# Exploring a nanobody's interface with a phage tail assembly protein

The surface this nanobody covers is mostly helical, with a short stretch of loop, and it mixes hydrophobic side chains with polar and acidic ones. It belongs to a phage tail assembly protein from bacteria.

Target sequence: MANLSFNFNKIKRTYFNVTLKDGSVLQVKMPTKNTFGKVQALNRLQQDENADVGDVIDTMAGVMADCLSNNLNGIKVNAEQIADDYDIEEMTAFIAEYYEKFVGGIQNNPN

Starting nanobody: EVQLVESGGGLVQAGGSLRLSCAASGFTVSKRVIYWYRQAPGKEREWVAAINGGGNADYADSVKGRFTISRDNSKNTVYLQMNSLKPEDTAVYYCNVLLLPSPDSMDTYWGQGTQVTVSS

Co-folded model of the target and the binder:
């Protein structure tokens, strides 16, 4: 009778290396359902005719901070610091890359 | 295919006006926030203005009161009206959108840009 085991602490983890503006590197993990849901909620907010453009931009900072806080380094990233230190182009680029990195490999084609 | 095409740039004297257009295809501008950016020679690209599907707009401090962003949904086009132009407004102007074109893809899309030159 063979003993078989599975150890959650020994799973080889995929992560995304993100270099922050201060030069530090975060090992960002695969999104949780909650983190992924926040990216999708941002997409819906962008389509909402009643949403203030400022609220969309503030939401980007919150989403980016949440994605970055989901890391192997044990680092919490503050949304207000993201909003102060990163411009809109940087936030949109990160959110798009984060989505592509963790979702874009699931497609069955077409490209 | 998602495309953004800027037009309307040119040479203008300080104090003059220009109207830029951002013609979109492959998505509907009324369902997205559309951004204008500019990049002056030797400088980093900077945000200028944005407009949502309902016409709500926001502007960088450097252009408030001089620039107005608007859209024409029947032409799937966003406009940037630039008044009281200054030499400091000289730049290549780009429009941009963040899209989820499929359930599995979220990307930023840029136009090729249109040159605005303001002479003193």
């Amino acid at each position: 009778m063979a003993n078989l085991s599975f150890n959650f602490n020994k799973i080889k983890r995929t992560y995304f290396n993100v270099t922050l503006k201060d030069g530090s590197v975060l090992q960002v993990k695969m999104p949780t359902k909650n983190t992924f849901g926040k990216v999708q909620a941002l997409n819906r907010l962008q389509q909402d005719e009643n949403a203030d453009v400022g609220d969309v931009i503030d939401t980007m900072a919150g989403v980016m901070a949440d994605c970055l806080s989901n890391n192997l380094n044990g680092i919490k990233v503050n949304a207000e610091q993201i909003a102060d230190d990163y411009d809109i182009e940087e936030m949109t680029a990160f959110i798009a890359e984060y989505y592509e990195k963790f979702v874009g490999g699931i497609q069955n084609n077409p490209n | 295919e998602v495309q953004l095409v800027e037009s309307g740039g040119g040479l203008v004297q300080a104090g003059g006006s220009l109207r830029l257009s951002c013609a979109a295809s492959g998505f509907t501008v009324s369902k997205r926030v559309i951004y204008w950016y500019r990049q002056a020679p030797g400088k980093e690209r900077e945000w200028v203005a944005a407009i949502n599907g309902g016409g709500n707009a926001d502007y960088a401090d450097s252009v408030k009161g001089r620039f107005t962003i608007s859209r024409d949904n029947s032409k799937n086009t966003v406009y940037l009206q630039m008044n009281s132009l200054k030499p400091e407004d000289t730049a290549v102007y780009y429009c941009n959108v963040l899209l989820l074109p499929s359930p599995d893809s979220m990307d930023t899309y840029w136009g090729q840009g249109t040159q605005v030159t303001v002479s003193s």

All structures and binding outcomes here are computed from models of the pair, not measured. Residues are numbered sequentially along each chain, without an antibody scheme. Each mutant is built on the incumbent, the best design so far, and swaps are always in the binder.

## G53Y, S102K and D104E

Is this mutant worse at binding than the starting design?

Prediction: Yes, far worse. It has no reliable pose. Binder Gly53 sits against target Glu49, where a tyrosine may not fit, though the other swaps could also contribute.

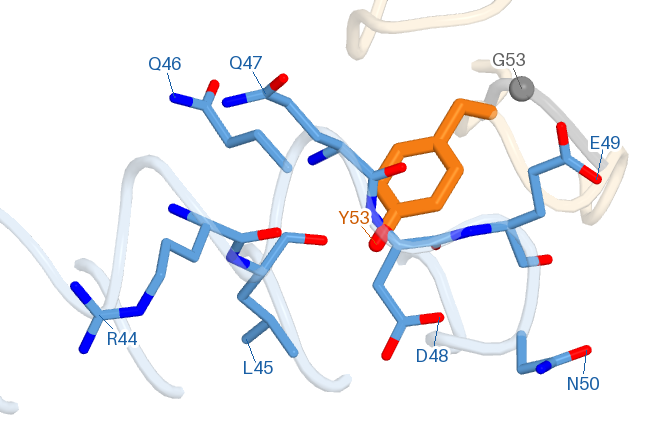
G53Y overlaid on the earlier pose near target Glu49, with the old side chain gray, the new orange and target residues blue. Here and below, any dashes link polar atoms that lie close in one sampled model; a bond that most other predictions lack is treated as absent in the text.

## V29I, N56S and T108N

Does this mutant gain or lose affinity?

Prediction: It gains, and becomes the incumbent. Ser56 keeps the hydrogen bond to target Val53's backbone and adds one to target Asp52. Asn108 hydrogen-bonds to target Thr92, where threonine only packed. Ile29 makes no steady contact, so the polar pairings are the likelier explanation.

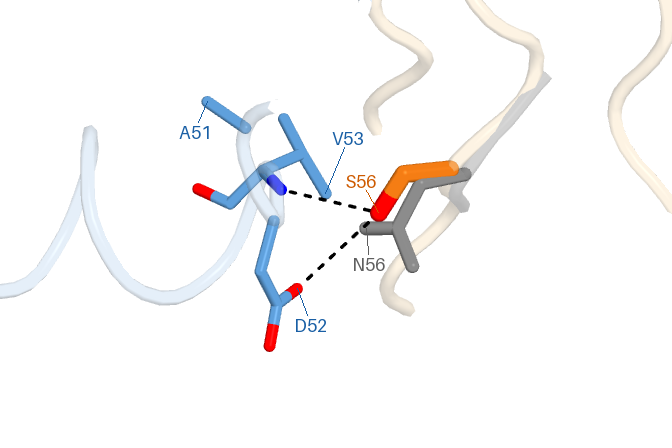
N56S beside target Ala51, Asp52 and Val53.

## R32N and V33I

Are these CDR1 swaps an upgrade for binding?

Prediction: Yes, and both carry forward. Asn32 gives up arginine's hydrogen bond to target Gln47, while Ile33 still rests against target Gln46 and Val56. Its extra carbon may fill that space better, but the contacts don't clearly explain the gain.

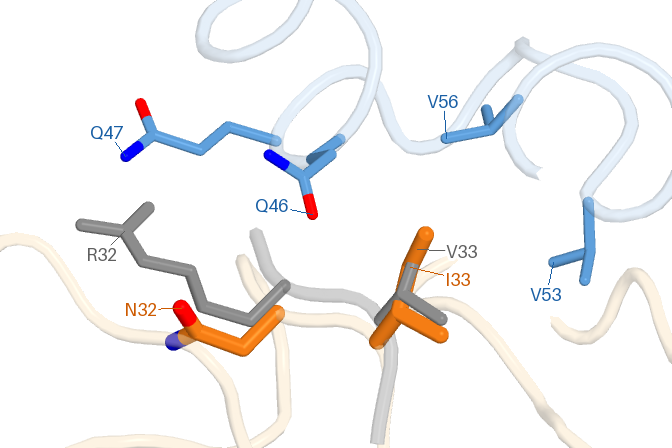
V33I and R32N near target Gln46, Gln47, Val53 and Val56.

## I33F and D104E

How does binding shift with this pair?

Prediction: Sharply downward. Phe33 reaches additional target residues, including Leu45 and Ala51, and Glu104 meets target Val103. Yet binder Tyr37 loses its hydrogen bond to target Glu89, and binder Leu98 and Leu100 lose packing. The bulky ring may pry the rest of the interface loose.

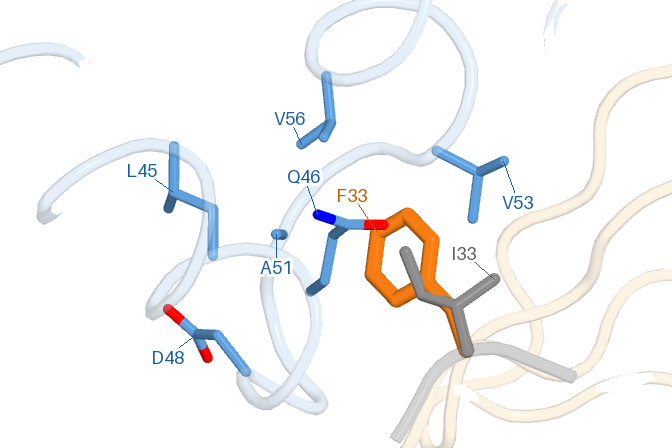
I33F among target Leu45, Gln46, Ala51, Val53 and Val56.

## T28S, I33V and N108D

Are these swaps likely to strengthen binding?

Prediction: No, they probably weaken it greatly. No convincing pose emerges. Earlier designs tolerate Val33, and binder Thr28 has no steady contact. Suspicion therefore falls on Asp108, which cannot donate asparagine's hydrogen bond to target Thr92's backbone.

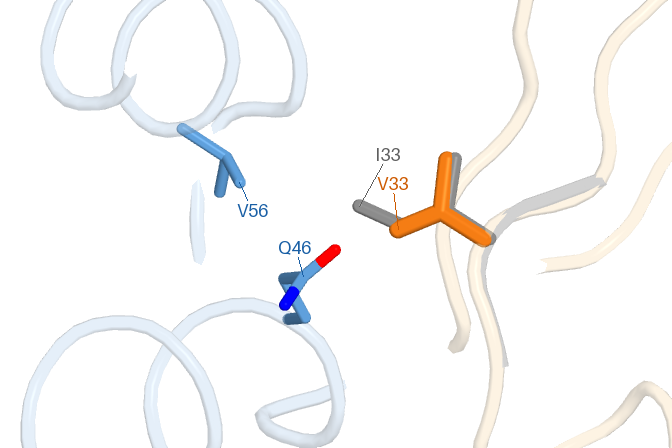
I33V overlaid on the earlier pose beside target Gln46 and Val56.

## S105D and D107W

Does this CDR3 mutant bind worse than the incumbent?

Prediction: Yes, it does. Trp107 spreads along the target helix from Ala93 to Glu100, but binder Met106 loses packing there. Asp105 drops serine's hydrogen bond to target Glu100, plausibly because the acids repel.

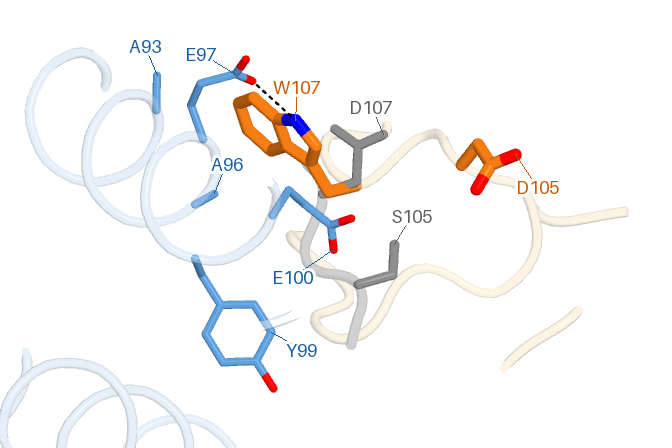
D107W and S105D near target Ala93, Ala96, Glu97 and Glu100.

## N32Y, Y35L and P103V

Is affinity gained or lost here?

Prediction: It is lost. Leu35 still contacts target Ile88, but Val103 lacks proline's backbone hydrogen bond to target Tyr99, and Tyr32 finds no steady partner. The whole pose shifts, making blame hard to assign.

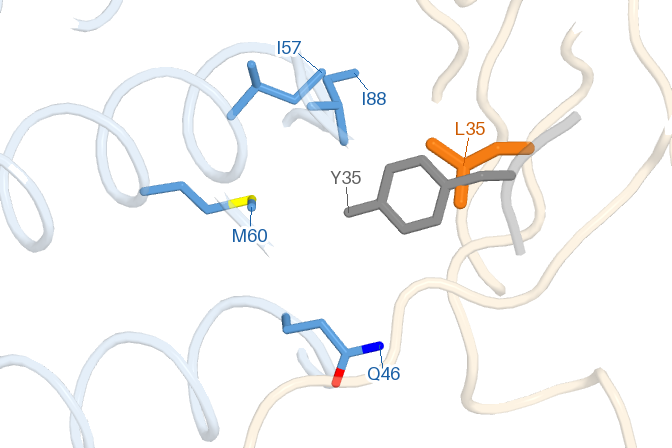
Y35L among target Gln46, Ile57, Met60 and Ile88.

## P103A, D104M and S105R

Is this trio a binding upgrade?

Prediction: No, a downgrade. Ala103 keeps the backbone bond to target Tyr99, Met104 engages target Gly104, and Arg105 forms a salt bridge with target Glu100. These contacts don't explain the loss; perhaps the loop misses proline's rigidity.

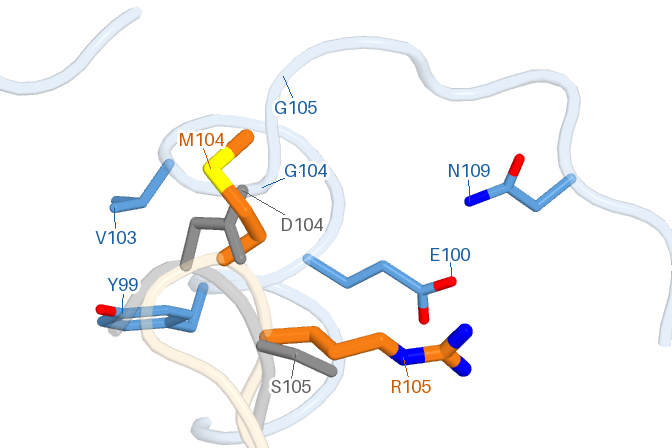
D104M and S105R near target Glu100, Val103 and Gly104.

## N52M and G53R

Which way, if any, do these CDR2 swaps move binding?

Prediction: Far downward. The binder cannot be placed with confidence. Methionine cannot reproduce Asn52's hydrogen bond to target Ala51's backbone, and Arg53 may crowd the target loop despite the opposite charge on its Glu49.

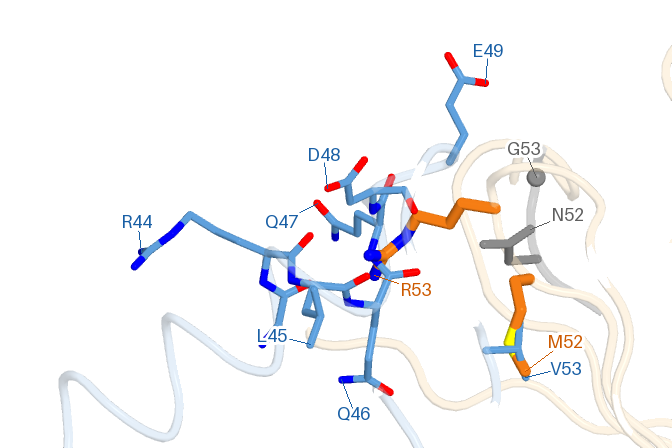
N52M and G53R overlaid on the earlier pose near target Glu49 and Val53.

## L100P and S105K

Is this pair likely to tighten binding?

Prediction: No, it probably weakens it. Pro100 loses leucine's packing against target Asn43 and Tyr99, and Lys105 fails to engage target Glu100. Binder Pro103 also loses its backbone bond, suggesting a distorted loop.

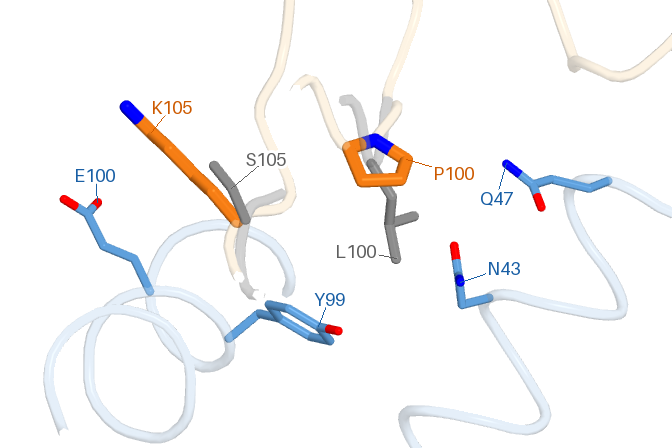
L100P and S105K near target Asn43, Gln47, Tyr99 and Glu100.

## I33Q, G54D and N108Q

Is this mutant a poorer binder than the incumbent?

Prediction: Yes, by a wide margin. Without a dependable pose, explanations are tentative. Gln33 puts a polar group by target Val56, Asp54 brings an acid near target Glu49, and Gln108 may overshoot target Thr92.

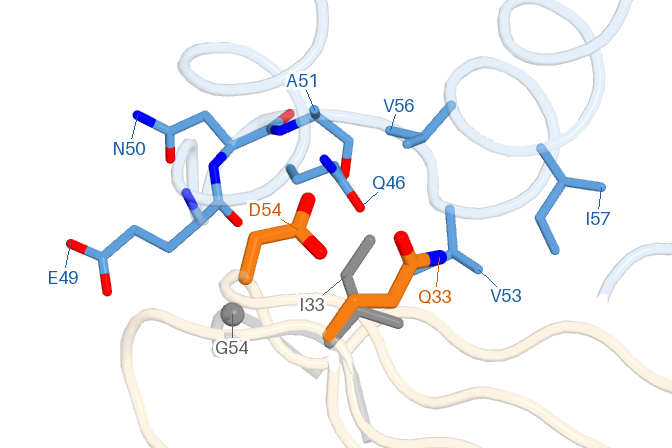
I33Q and G54D overlaid on the earlier pose near target Gln46, Glu49 and Val56.

## I33V, G54R and S105L

Does affinity rise or fall with these swaps?

Prediction: It falls steeply. The pose is uncertain. Val33 trims a packing side chain, Leu105 removes the hydroxyl that bonds to target Glu100, and Arg54 replaces a glycine whose size or flexibility may matter.

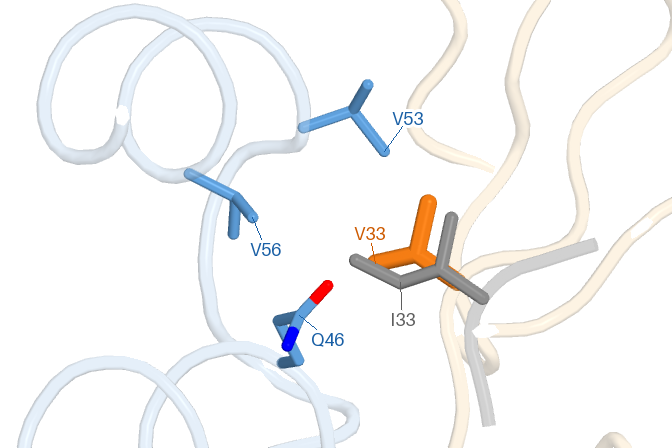
I33V beside target Gln46, Val53 and Val56.

## N32Y, P103D and S105F

Does this combination upgrade binding?

Prediction: No, it's a downgrade. Tyr32 only grazes the target, while Asp103 and Phe105 forfeit the hydrogen bonds to target Tyr99 and Glu100. A loosened CDR3 tip is a plausible cause.

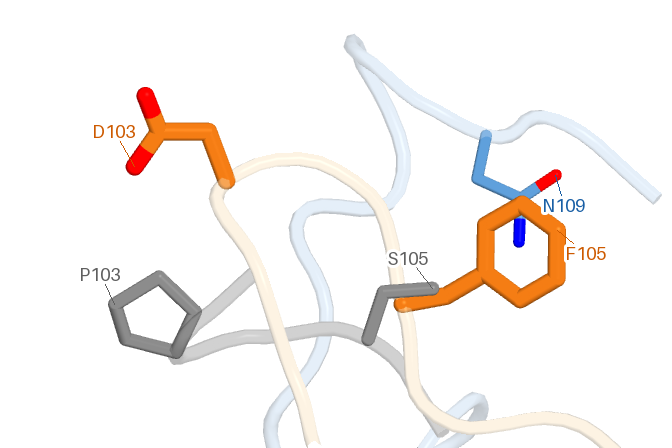
P103D and S105F near target Asn109, with the old binder overlaid on the new pose.

## D58K and D107K

How does binding respond to these charge reversals?

Prediction: It shifts upward, making this the incumbent. Lys58 settles against target Gly54, which aspartate only brushed, and Lys107 lightly touches target Ala96 and Glu100. No new salt bridge appears, so the benefit may be broader electrostatic attraction to an acidic surface.

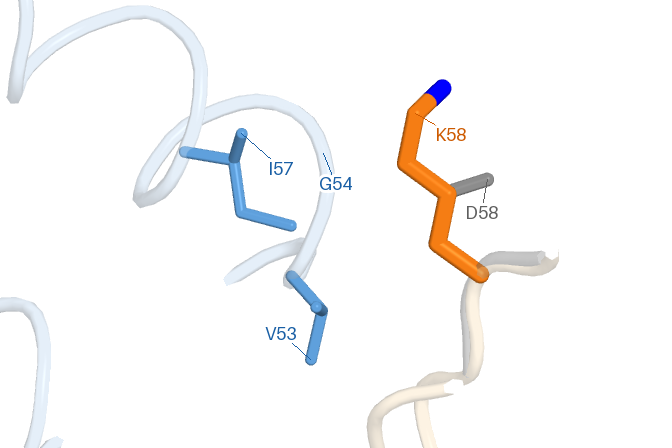
D58K beside target Val53, Gly54 and Ile57.

## Y35M and S105M

Are these methionines likely to strengthen binding?

Prediction: No, they probably weaken it. Met35 preserves contact with target Ile88, but Met105 loses serine's hydrogen bond to target Glu100. Binder Met106's backbone bond to that glutamate also disappears, which may compound the cost.

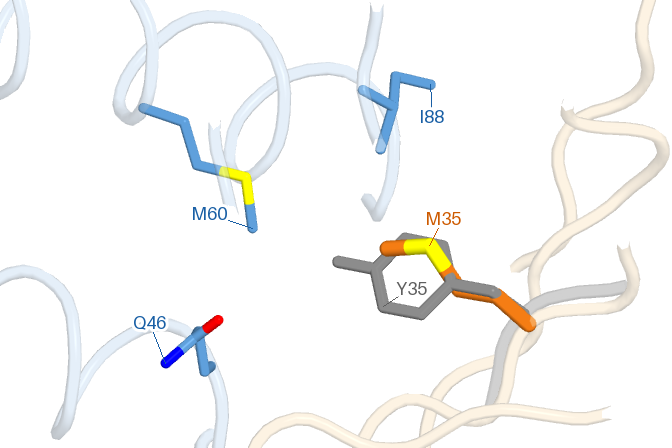
Y35M near target Gln46, Met60 and Ile88.

## A57T and L98F

Does this mutant bind less well than the incumbent?

Prediction: Yes, it is worse. Thr57 skims target Val53. Phe98 reaches beyond target Thr92 to Ile95 and Ala96, but binder Met106 loses those same two partners and binder Ser105 its hydrogen bond. The ring may displace useful contacts.

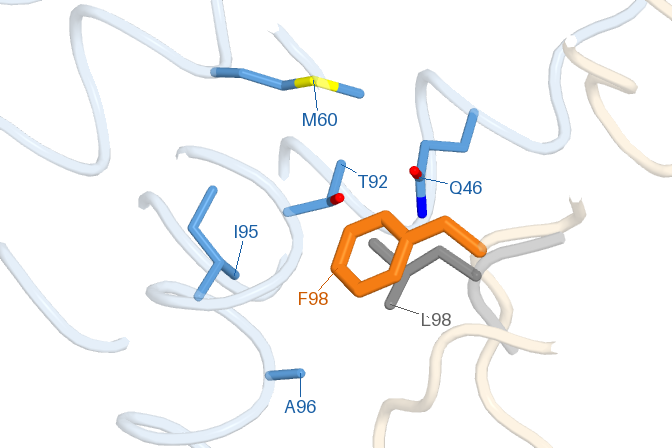
L98F among target Gln46, Thr92, Ile95 and Ala96.

## G53L, G54I and M106G

Does this mutant gain affinity or lose it?

Prediction: It loses a great deal. No credible pose remains. Gly106 removes the side chain lying against target Ile95, Ala96 and Tyr99, while Leu53 and Ile54 add bulk beside target Glu49. Either change could be responsible.

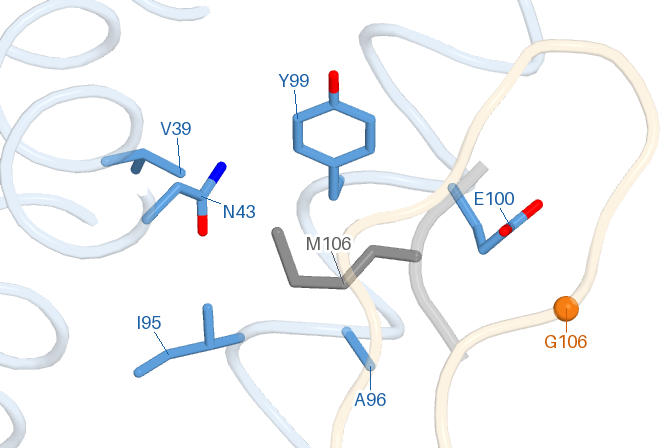
M106G overlaid on the earlier pose near target Ile95, Ala96, Tyr99 and Glu100.

## What this target wants from a binder

The best design carries V29I, R32N, V33I, N56S, D58K, D107K and T108N. It has a confidently modeled interface and is predicted to bind far better than the start.

Final sequence: EVQLVESGGGLVQAGGSLRLSCAASGFTISKNIIYWYRQAPGKEREWVAAINGGGSAKYADSVKGRFTISRDNSKNTVYLQMNSLKPEDTAVYYCNVLLLPSPDSMKNYWGQGTQVTVSS

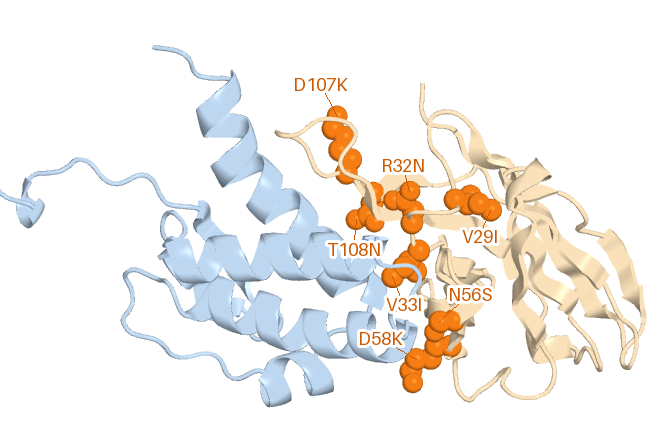
The final complex, with the target pale blue, the binder pale orange and side chains changed from the start as orange spheres.

The predictions favor medium-sized hydrophobic side chains against the helices: binder Ile33 on target Val56, and binder Leu98, Leu100 and Met106 along the target's Thr92 to Tyr99 stretch. Binder aromatics Tyr35, Tyr37, Trp47 and Trp110 cover target Ile88 and Glu89, and binder Arg45 forms a salt bridge with that glutamate.

Around this core, they favor compact hydrogen-bonding residues. Binder Asn52, Ser56, Ser105 and Asn108 pair with target Ala51, Asp52, Glu100 and Thr92, respectively. They also favor keeping binder Pro103 and having lysines replace the aspartates at binder positions 58 and 107.

The predictions argue against replacing binder Gly53 and Gly54, adding acids at binder positions 105 and 108, or putting phenylalanine at 33 or 98. Because the swaps come in groups, these position-level lessons remain inferences. The recurring warning is that a larger side chain can gain contacts of its own while the interface loses others.